User: A phenylalanine sits amid the helical binding site of my target, a GrpB family protein from Saccharophagus degradans. What suits the surface around it?

Target: MYLYPYNPLWKDYFALEEALLRQHISCDIEIFHVGSTAVDGLVAKNCIDILGVVQSISEFDMHAGPLPAVGYTNRGEYGIKGRRYFVGERIEPSYKIHLHVFEKGHAQIQRHRNFVALMRADPKRVQALNNFKRLLSEQFPHNKGAYQQAKAPFYTQLLG

Starting minibinder: MSKISPENKEKIEELKKEARELMEDEEEKEKVLKFLDYVANSKKSNKWRKKMLEFVGLYLMEQ

Backbone model:
Amino acid sequence: MYLYPYNPLWKDYFALEEALLRQHISCDIEIFHVGSTAVDGLVAKNCIDILGVVQSISEFDMHAGPLPAVGYTNRGEYGIKGRRYFVGERIEPSYKIHLHVFEKGHAQIQRHRNFVALMRADPKRVQALNNFKRLLSEQFPHNKGAYQQAKAPFYTQLLG
Amino acid sequence: MSKISPENKEKIEELKKEARELMEDEEEKEKVLKFLDYVANSKKSNKWRKKMLEFVGLYLMEQ
Repeated sequence: MYLYPYNPLWKDYFALEEALLRQHISCDIEIFHVGSTAVDGLVAKNCIDILGVVQSISEFDMHAGPLPAVGYTNRGEYGIKGRRYFVGERIEPSYKIHLHVFEKGHAQIQRHRNFVALMRADPKRVQALNNFKRLLSEQFPHNKGAYQQAKAPFYTQLLG
Repeated sequence: MSKISPENKEKIEELKKEARELMEDEEEKEKVLKFLDYVANSKKSNKWRKKMLEFVGLYLMEQ
């Protein structure tokens, strides 16, 4: 829901979570920082998105048992076939965590990685997406009609 | 002046499907769906539409 300005600490939060995951997952796993918090300068929902890539999802299932004890709540596939989805939240410092695990070859792997690559390749994309996210967030505020009117010129400018 | 191209029409339907499948927040989903209709019915060029659809695609890839 809420958007935060880019926080350079998001990379540190990812590094901490990666280390924790590697300590508690004993099968081979590739781990990548994905989503908006992985992209310098991009506004985001203060949520660290983590992509895990394994050789066998059934083998991962046998080794994922320790994850709830370290704050990763298992959500199963949660609407995406072949996904193992975990959610977590930290309090100090405060951030949310979404872990997406797929078996090698799953189409969602490239979807997640391509987003980061496309955004990192062109800073103008970062600026454009920031403006688009602000447009969507501000056009439907929780509260203020006057606020919506003040943003009408911005909406018109972006759209054309 | 510029009628929507078959390519952009097809991409809009693809993006609507993705929004319905990937977005959990109903208010944000409705905003994206309305924006896609706006792009489809705009008087702007198909090059402009393609750029707008690229931004929606990037937004949905994040979801």

Advisor: That residue is target F132, and the binder's second and third helices lie against it. Every structure and outcome here is a computational prediction, with no assay behind it.

User: In binder helix 2, E27 has no steady partner and F35 rests on target F132. What is the verdict on E27Y with F35V: tighter, looser or the same?

Advisor: Looser, by prediction, so the starting design stays. Y27 hydrogen-bonds to the backbone of target F140 and touches H142, K144 and Y147, while V35 meets target Y155 instead of F132. Binder E28 loses its salt bridge to target K45. The new contacts may not repay these losses.

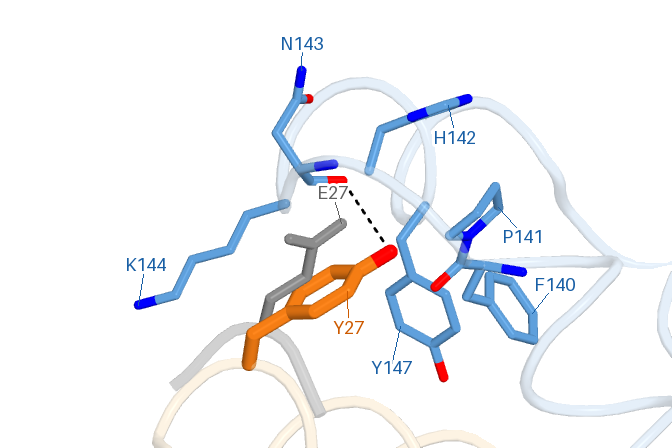
E27Y, with the old side chain gray, the new one orange, and target residues including F140, H142 and Y147 blue. In every panel, a dashed line is a polar contact in that particular model; some don't hold up in repeat predictions, and the text doesn't count them.

User: Binder K34 has no steady contact, and Y59 in helix 3 lies against target L129, F132, K133 and L136. Were the binder to carry K34A and Y59H, how would it fare?

Advisor: Likely better than the start, and both mutations carry forward. The pose shifts: A34 meets target F140, H59 keeps F132 and K133, and binder F35 gains target L136. Smaller side chains may let the helices settle differently, though neither mutation is isolated.

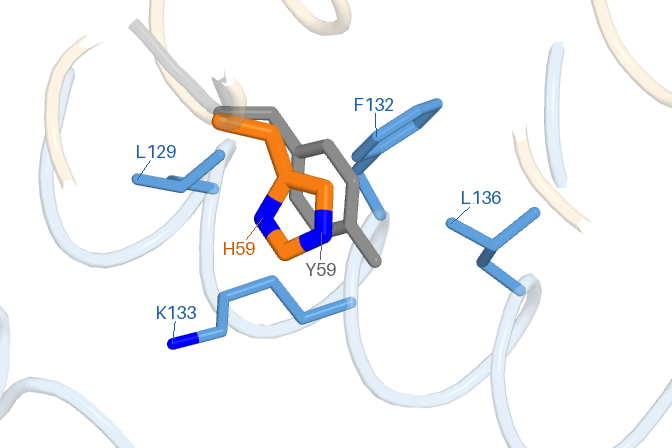
Y59H beside target L129, F132, K133 and L136.

User: Binder F35 now touches target F132, L136 and Y155. Binder E62 hydrogen-bonds to target S36, touches F115 and forms a salt bridge with K133. Is F35M with E62R likely to be harmful?

Advisor: Yes, likely very harmful. No reliable pose emerges, so contacts cannot explain it, but arginine could repel target K133.

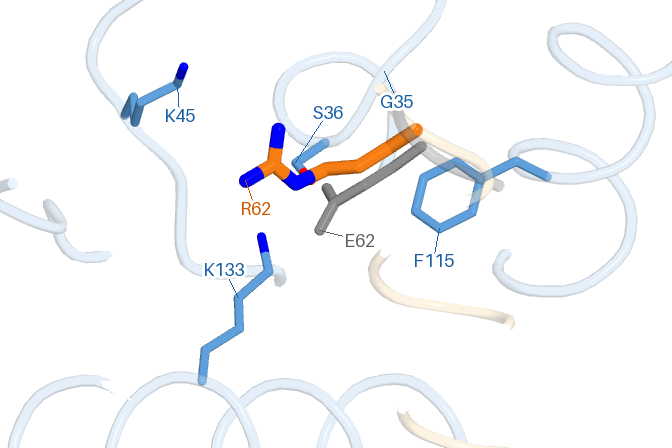
E62R with target S36, K45, F115 and K133.

User: At those same positions, is the F35Q and E62M variant a poorer binder than the best design so far?

Advisor: Yes, it is predicted to be far poorer, again without a dependable pose. Losing both an aromatic ring and the charge that pairs with target K133 is a plausible cause.

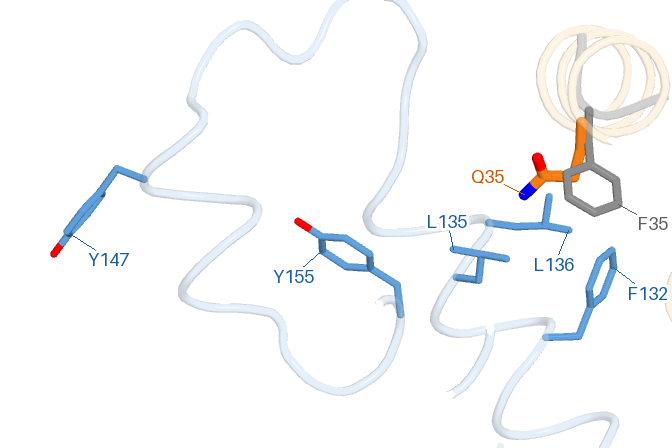
F35Q with target F132, L136 and Y155.

User: In helix 3, binder F55 contacts target A128, F132 and L159, and the L60 backbone hydrogen-bonds to target R111. Is F55T with L60I better, worse or the same?

Advisor: Far better in the model, making this the best design so far. T55 sits against target A128, L129 and F132. I60 only grazes target R111, whose hydrogen bond passes to the backbone of binder M61, and binder L58 gains target M119. Less bulk at 55 may seat the helix better, although L60I could contribute.

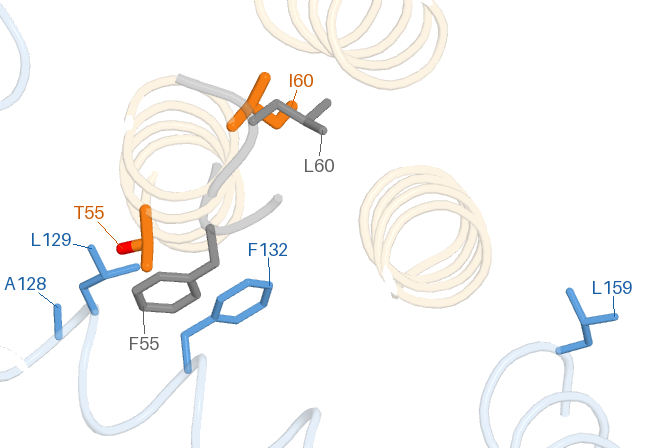
F55T and L60I with target A128, L129, F132 and L159.

User: Binder F35 rests on target F132, and the terminal Q63 brushes target R111. Your verdict on F35M with Q63V: tighter, looser or the same?

Advisor: Much looser, as computed. M35 touches target F132 and Y155, V63 skims target H112, and binder M61 loses its backbone bond to R111. That loss may matter, but these modest changes hardly explain so large a drop.

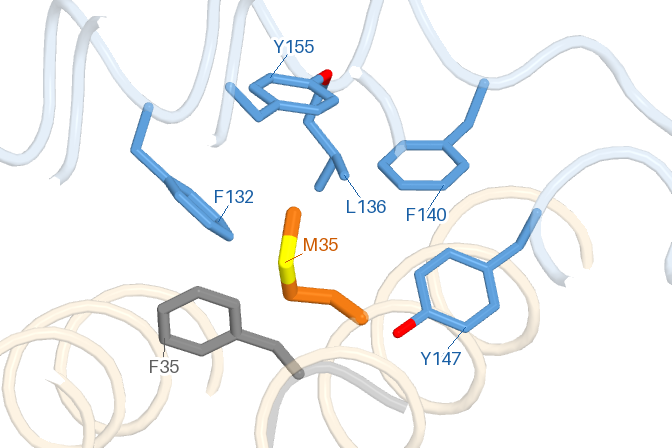
F35M near target F132, L136 and Y155.

User: Binder L58 lies on target L118, M119 and R125, while E62 still holds target S36, F115 and K133. How would a binder carrying L58V and E62I fare?

Advisor: Likely far worse than the best design so far, with no trustworthy pose. Isoleucine cannot form the salt bridge, and both new side chains are beta-branched, which may unsettle helix 3.

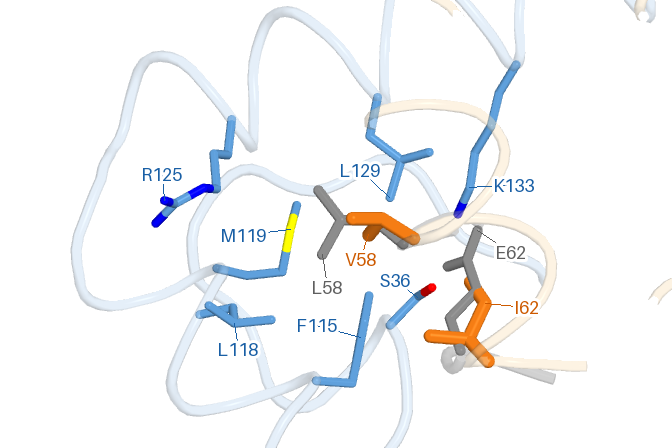
E62I and L58V with target S36, M119, R125 and K133.

User: Binder E27 grazes target residues P141 to K144. Binder M61 bonds through its backbone to target R111 and nestles against R111, N114, F115 and L118. Is E27I with M61I likely to hurt binding?

Advisor: Yes, likely harmful. I27 touches target H142, while I61 retains only its packing against R111 and F115. Methionine's long, flexible chain probably reaches further across this patch.

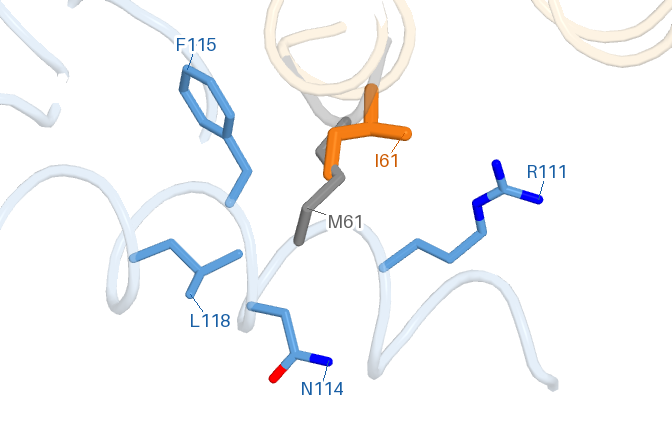
M61I beside target R111, N114, F115 and L118.

User: With binder M61 on that patch and E62 paired with target K133, is the M61L and E62K variant a poorer binder?

Advisor: Yes, far poorer by prediction. L61 loses target L118 and the bond to R111. K62 keeps target F115 but loses S36 and puts a positive charge near K133. Turning attraction into repulsion is probably much of the cost.

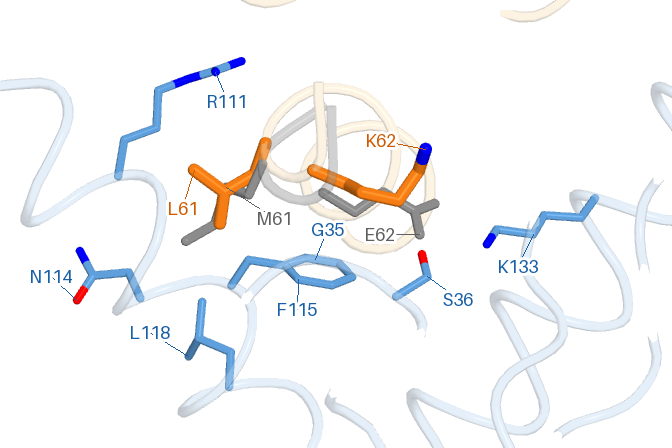
M61L and E62K with target S36, R111, F115 and K133.

User: Binder loop residue E24 touches target Y78 and forms a salt bridge with R83, while binder Y38 has no steady partner. Is E24Y with Y38Q better, worse or the same?

Advisor: About the same in the model, so neither is kept. Y24 retains target Y78 without the salt bridge, and Q38 brushes target Q139. Binder A34 and F35 regain target F140 and L136, perhaps compensating.

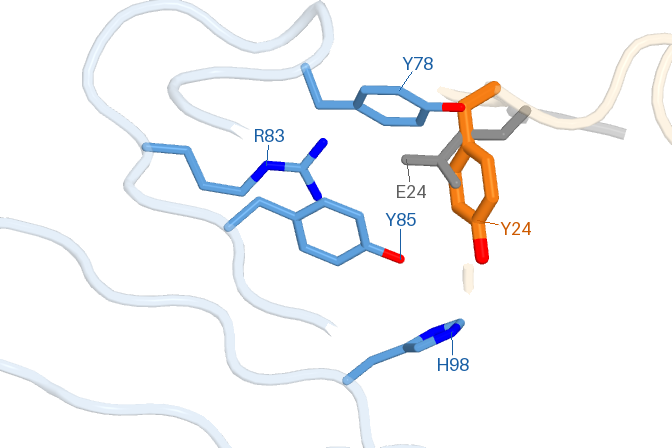
E24Y near target Y78, R83 and Y85.

User: Binder E24 has those same partners, and E30 has none that lasts. Give a verdict on E24K with E30P: tighter, looser or the same?

Advisor: Predicted binding is about the same, and neither carries forward. Neither new residue makes steady contact, which suggests that the link to target Y78 and R83 is dispensable.

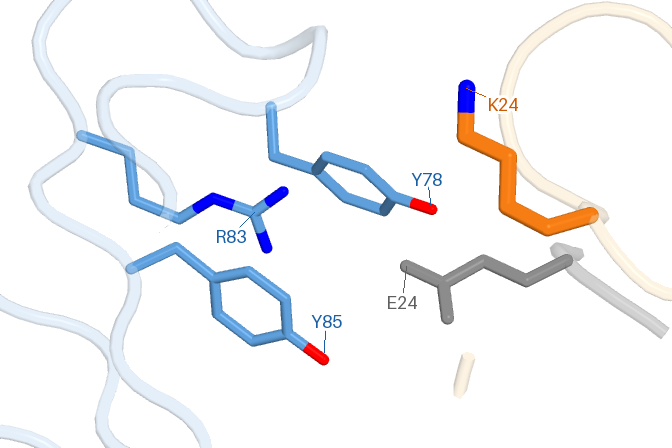
E24K with target Y78, R83 and Y85.

User: Binder A34 touches target Y155, and L58 covers target L118, M119 and R125. Were the binder to carry A34V and L58Y, how would it do?

Advisor: Likely on par with the best design so far, which stays. V34 meets target Y147. Y58 keeps leucine's partners and adds a hydrogen bond to R125, so there seems to be room for a ring, with no evident reward.

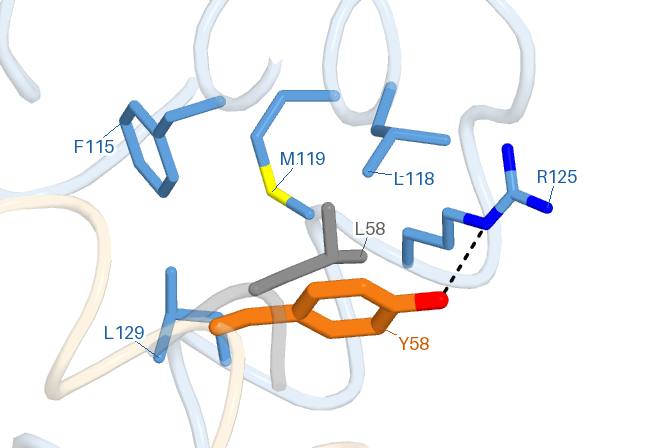
L58Y beside target L118, M119 and R125.

User: Binder L22, in helix 1, leans on target R111, and H59 on target L129, F132 and K133. Is L22V with H59L likely to be harmful?

Advisor: No, likely neutral, and the pair is not kept. V22 loses R111, while L59 keeps histidine's partners. The mutations may each do little, or they may cancel.

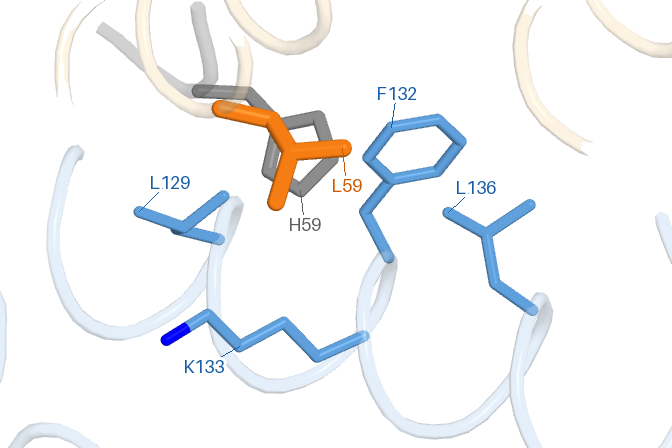
H59L with target L129, F132, K133 and L136.

User: Binder K51 has no steady contact, and H59 sits as before. Is the K51E and H59L variant a poorer binder?

Advisor: No, it is predicted to bind better and becomes the best design so far. L59 adds target L136, as does binder V32, and binder E28 pairs with target K45. Leucine plausibly suits this largely nonpolar patch. E51 has no steady partner, so the difference from the previous variant may reflect overall charge or the retention of L22.

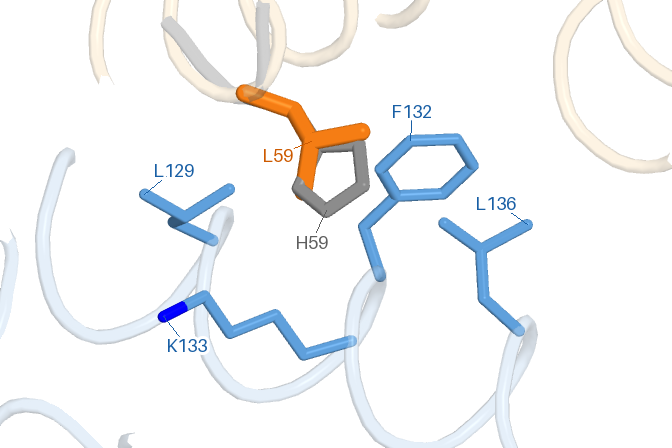
H59L among target L129, F132, K133 and L136.

User: Binder F35 now contacts target F132, L135 and Y155, and loop residue S42 has no regular partner. Is F35M with S42T better, worse or the same?

Advisor: About the same, as computed, so neither is adopted. M35 keeps F132 and Y155, and T42 grazes target G160. Methionine seems tolerable here, which casts suspicion on its earlier companions, E62R and Q63V, though the surrounding design differs.

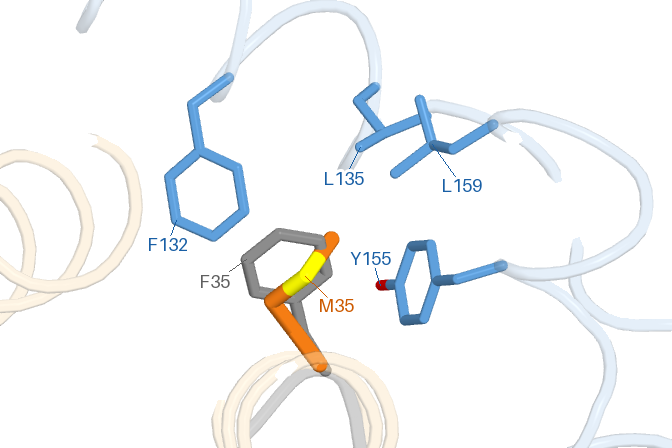
F35M near target F132, L135, Y155 and L159.

User: Binder E27 brushes target K151, and L58 still covers target L118, M119 and R125. Is binding with E27D and L58G tighter, looser or the same?

Advisor: Much looser, by prediction. The pose shifts, with G58 just reaching target F115 and D27 skimming target L136 and E138. Glycine removes the packing side chain and tends to destabilize helices, making it the likelier cause.

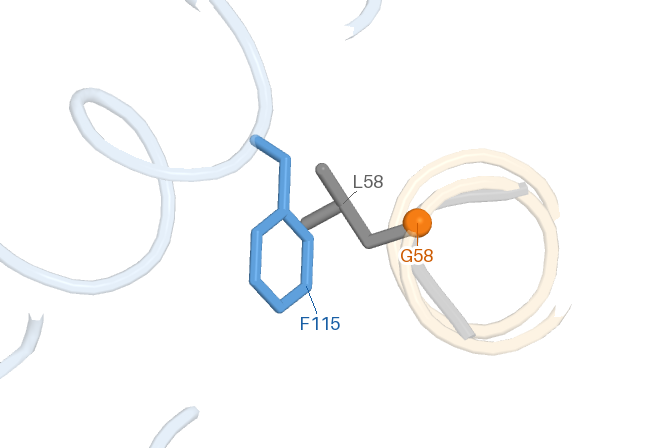
L58G with target F115, the old binder laid onto the new pose.

User: Binder L22 rests on target R111, and Q63 lightly touches target R111 and H112. How would the binder fare with L22M and Q63R?

Advisor: Likely worse than the best design so far. M22 keeps R111, but R63 lies near target K45 and K133, and binder E28 loses its salt bridge to K45. Repulsion between positive charges is a reasonable explanation.

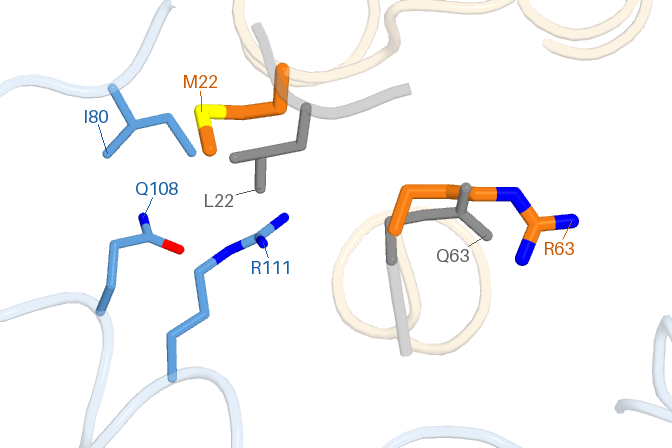
L22M and Q63R with target I80, Q108 and R111.

User: Which design is best overall?

Advisor: The one carrying K34A, K51E, F55T, Y59L and L60I relative to the start. It is predicted to bind far better than the starting design, with a confidently modelled interface.

Final sequence: MSKISPENKEKIEELKKEARELMEDEEEKEKVLAFLDYVANSKKSNKWRKEMLETVGLLIMEQ

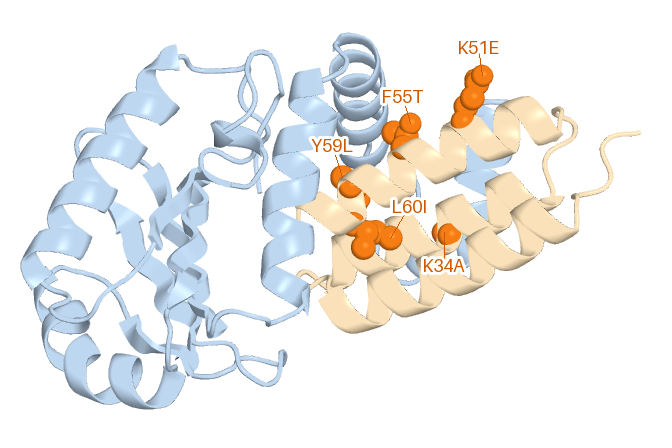
The final complex, with the target pale blue, the binder pale orange and side chains that differ from the start as orange spheres.

User: What does this target want from a binder?

Advisor: The predictions favor an interface carried by helix 3, though paired mutations make individual preferences inferences. They favor a small residue such as threonine at binder 55 and leucine at 59, both against target F132. Binder 58 does well with leucine or tyrosine against target L118, M119 and R125, and binder 61 with methionine reaching from target R111 to L118. Glutamate at binder 62 engages target S36 and K133, and every variant replacing it fares far worse.

On helix 2, phenylalanine or methionine at 35 covers target F132 and Y155, while loop position 24 tolerates change. The predictions argue against glycine at 58, shorter branched side chains at 61, and positive charge at 62 or 63, near the target's lysines.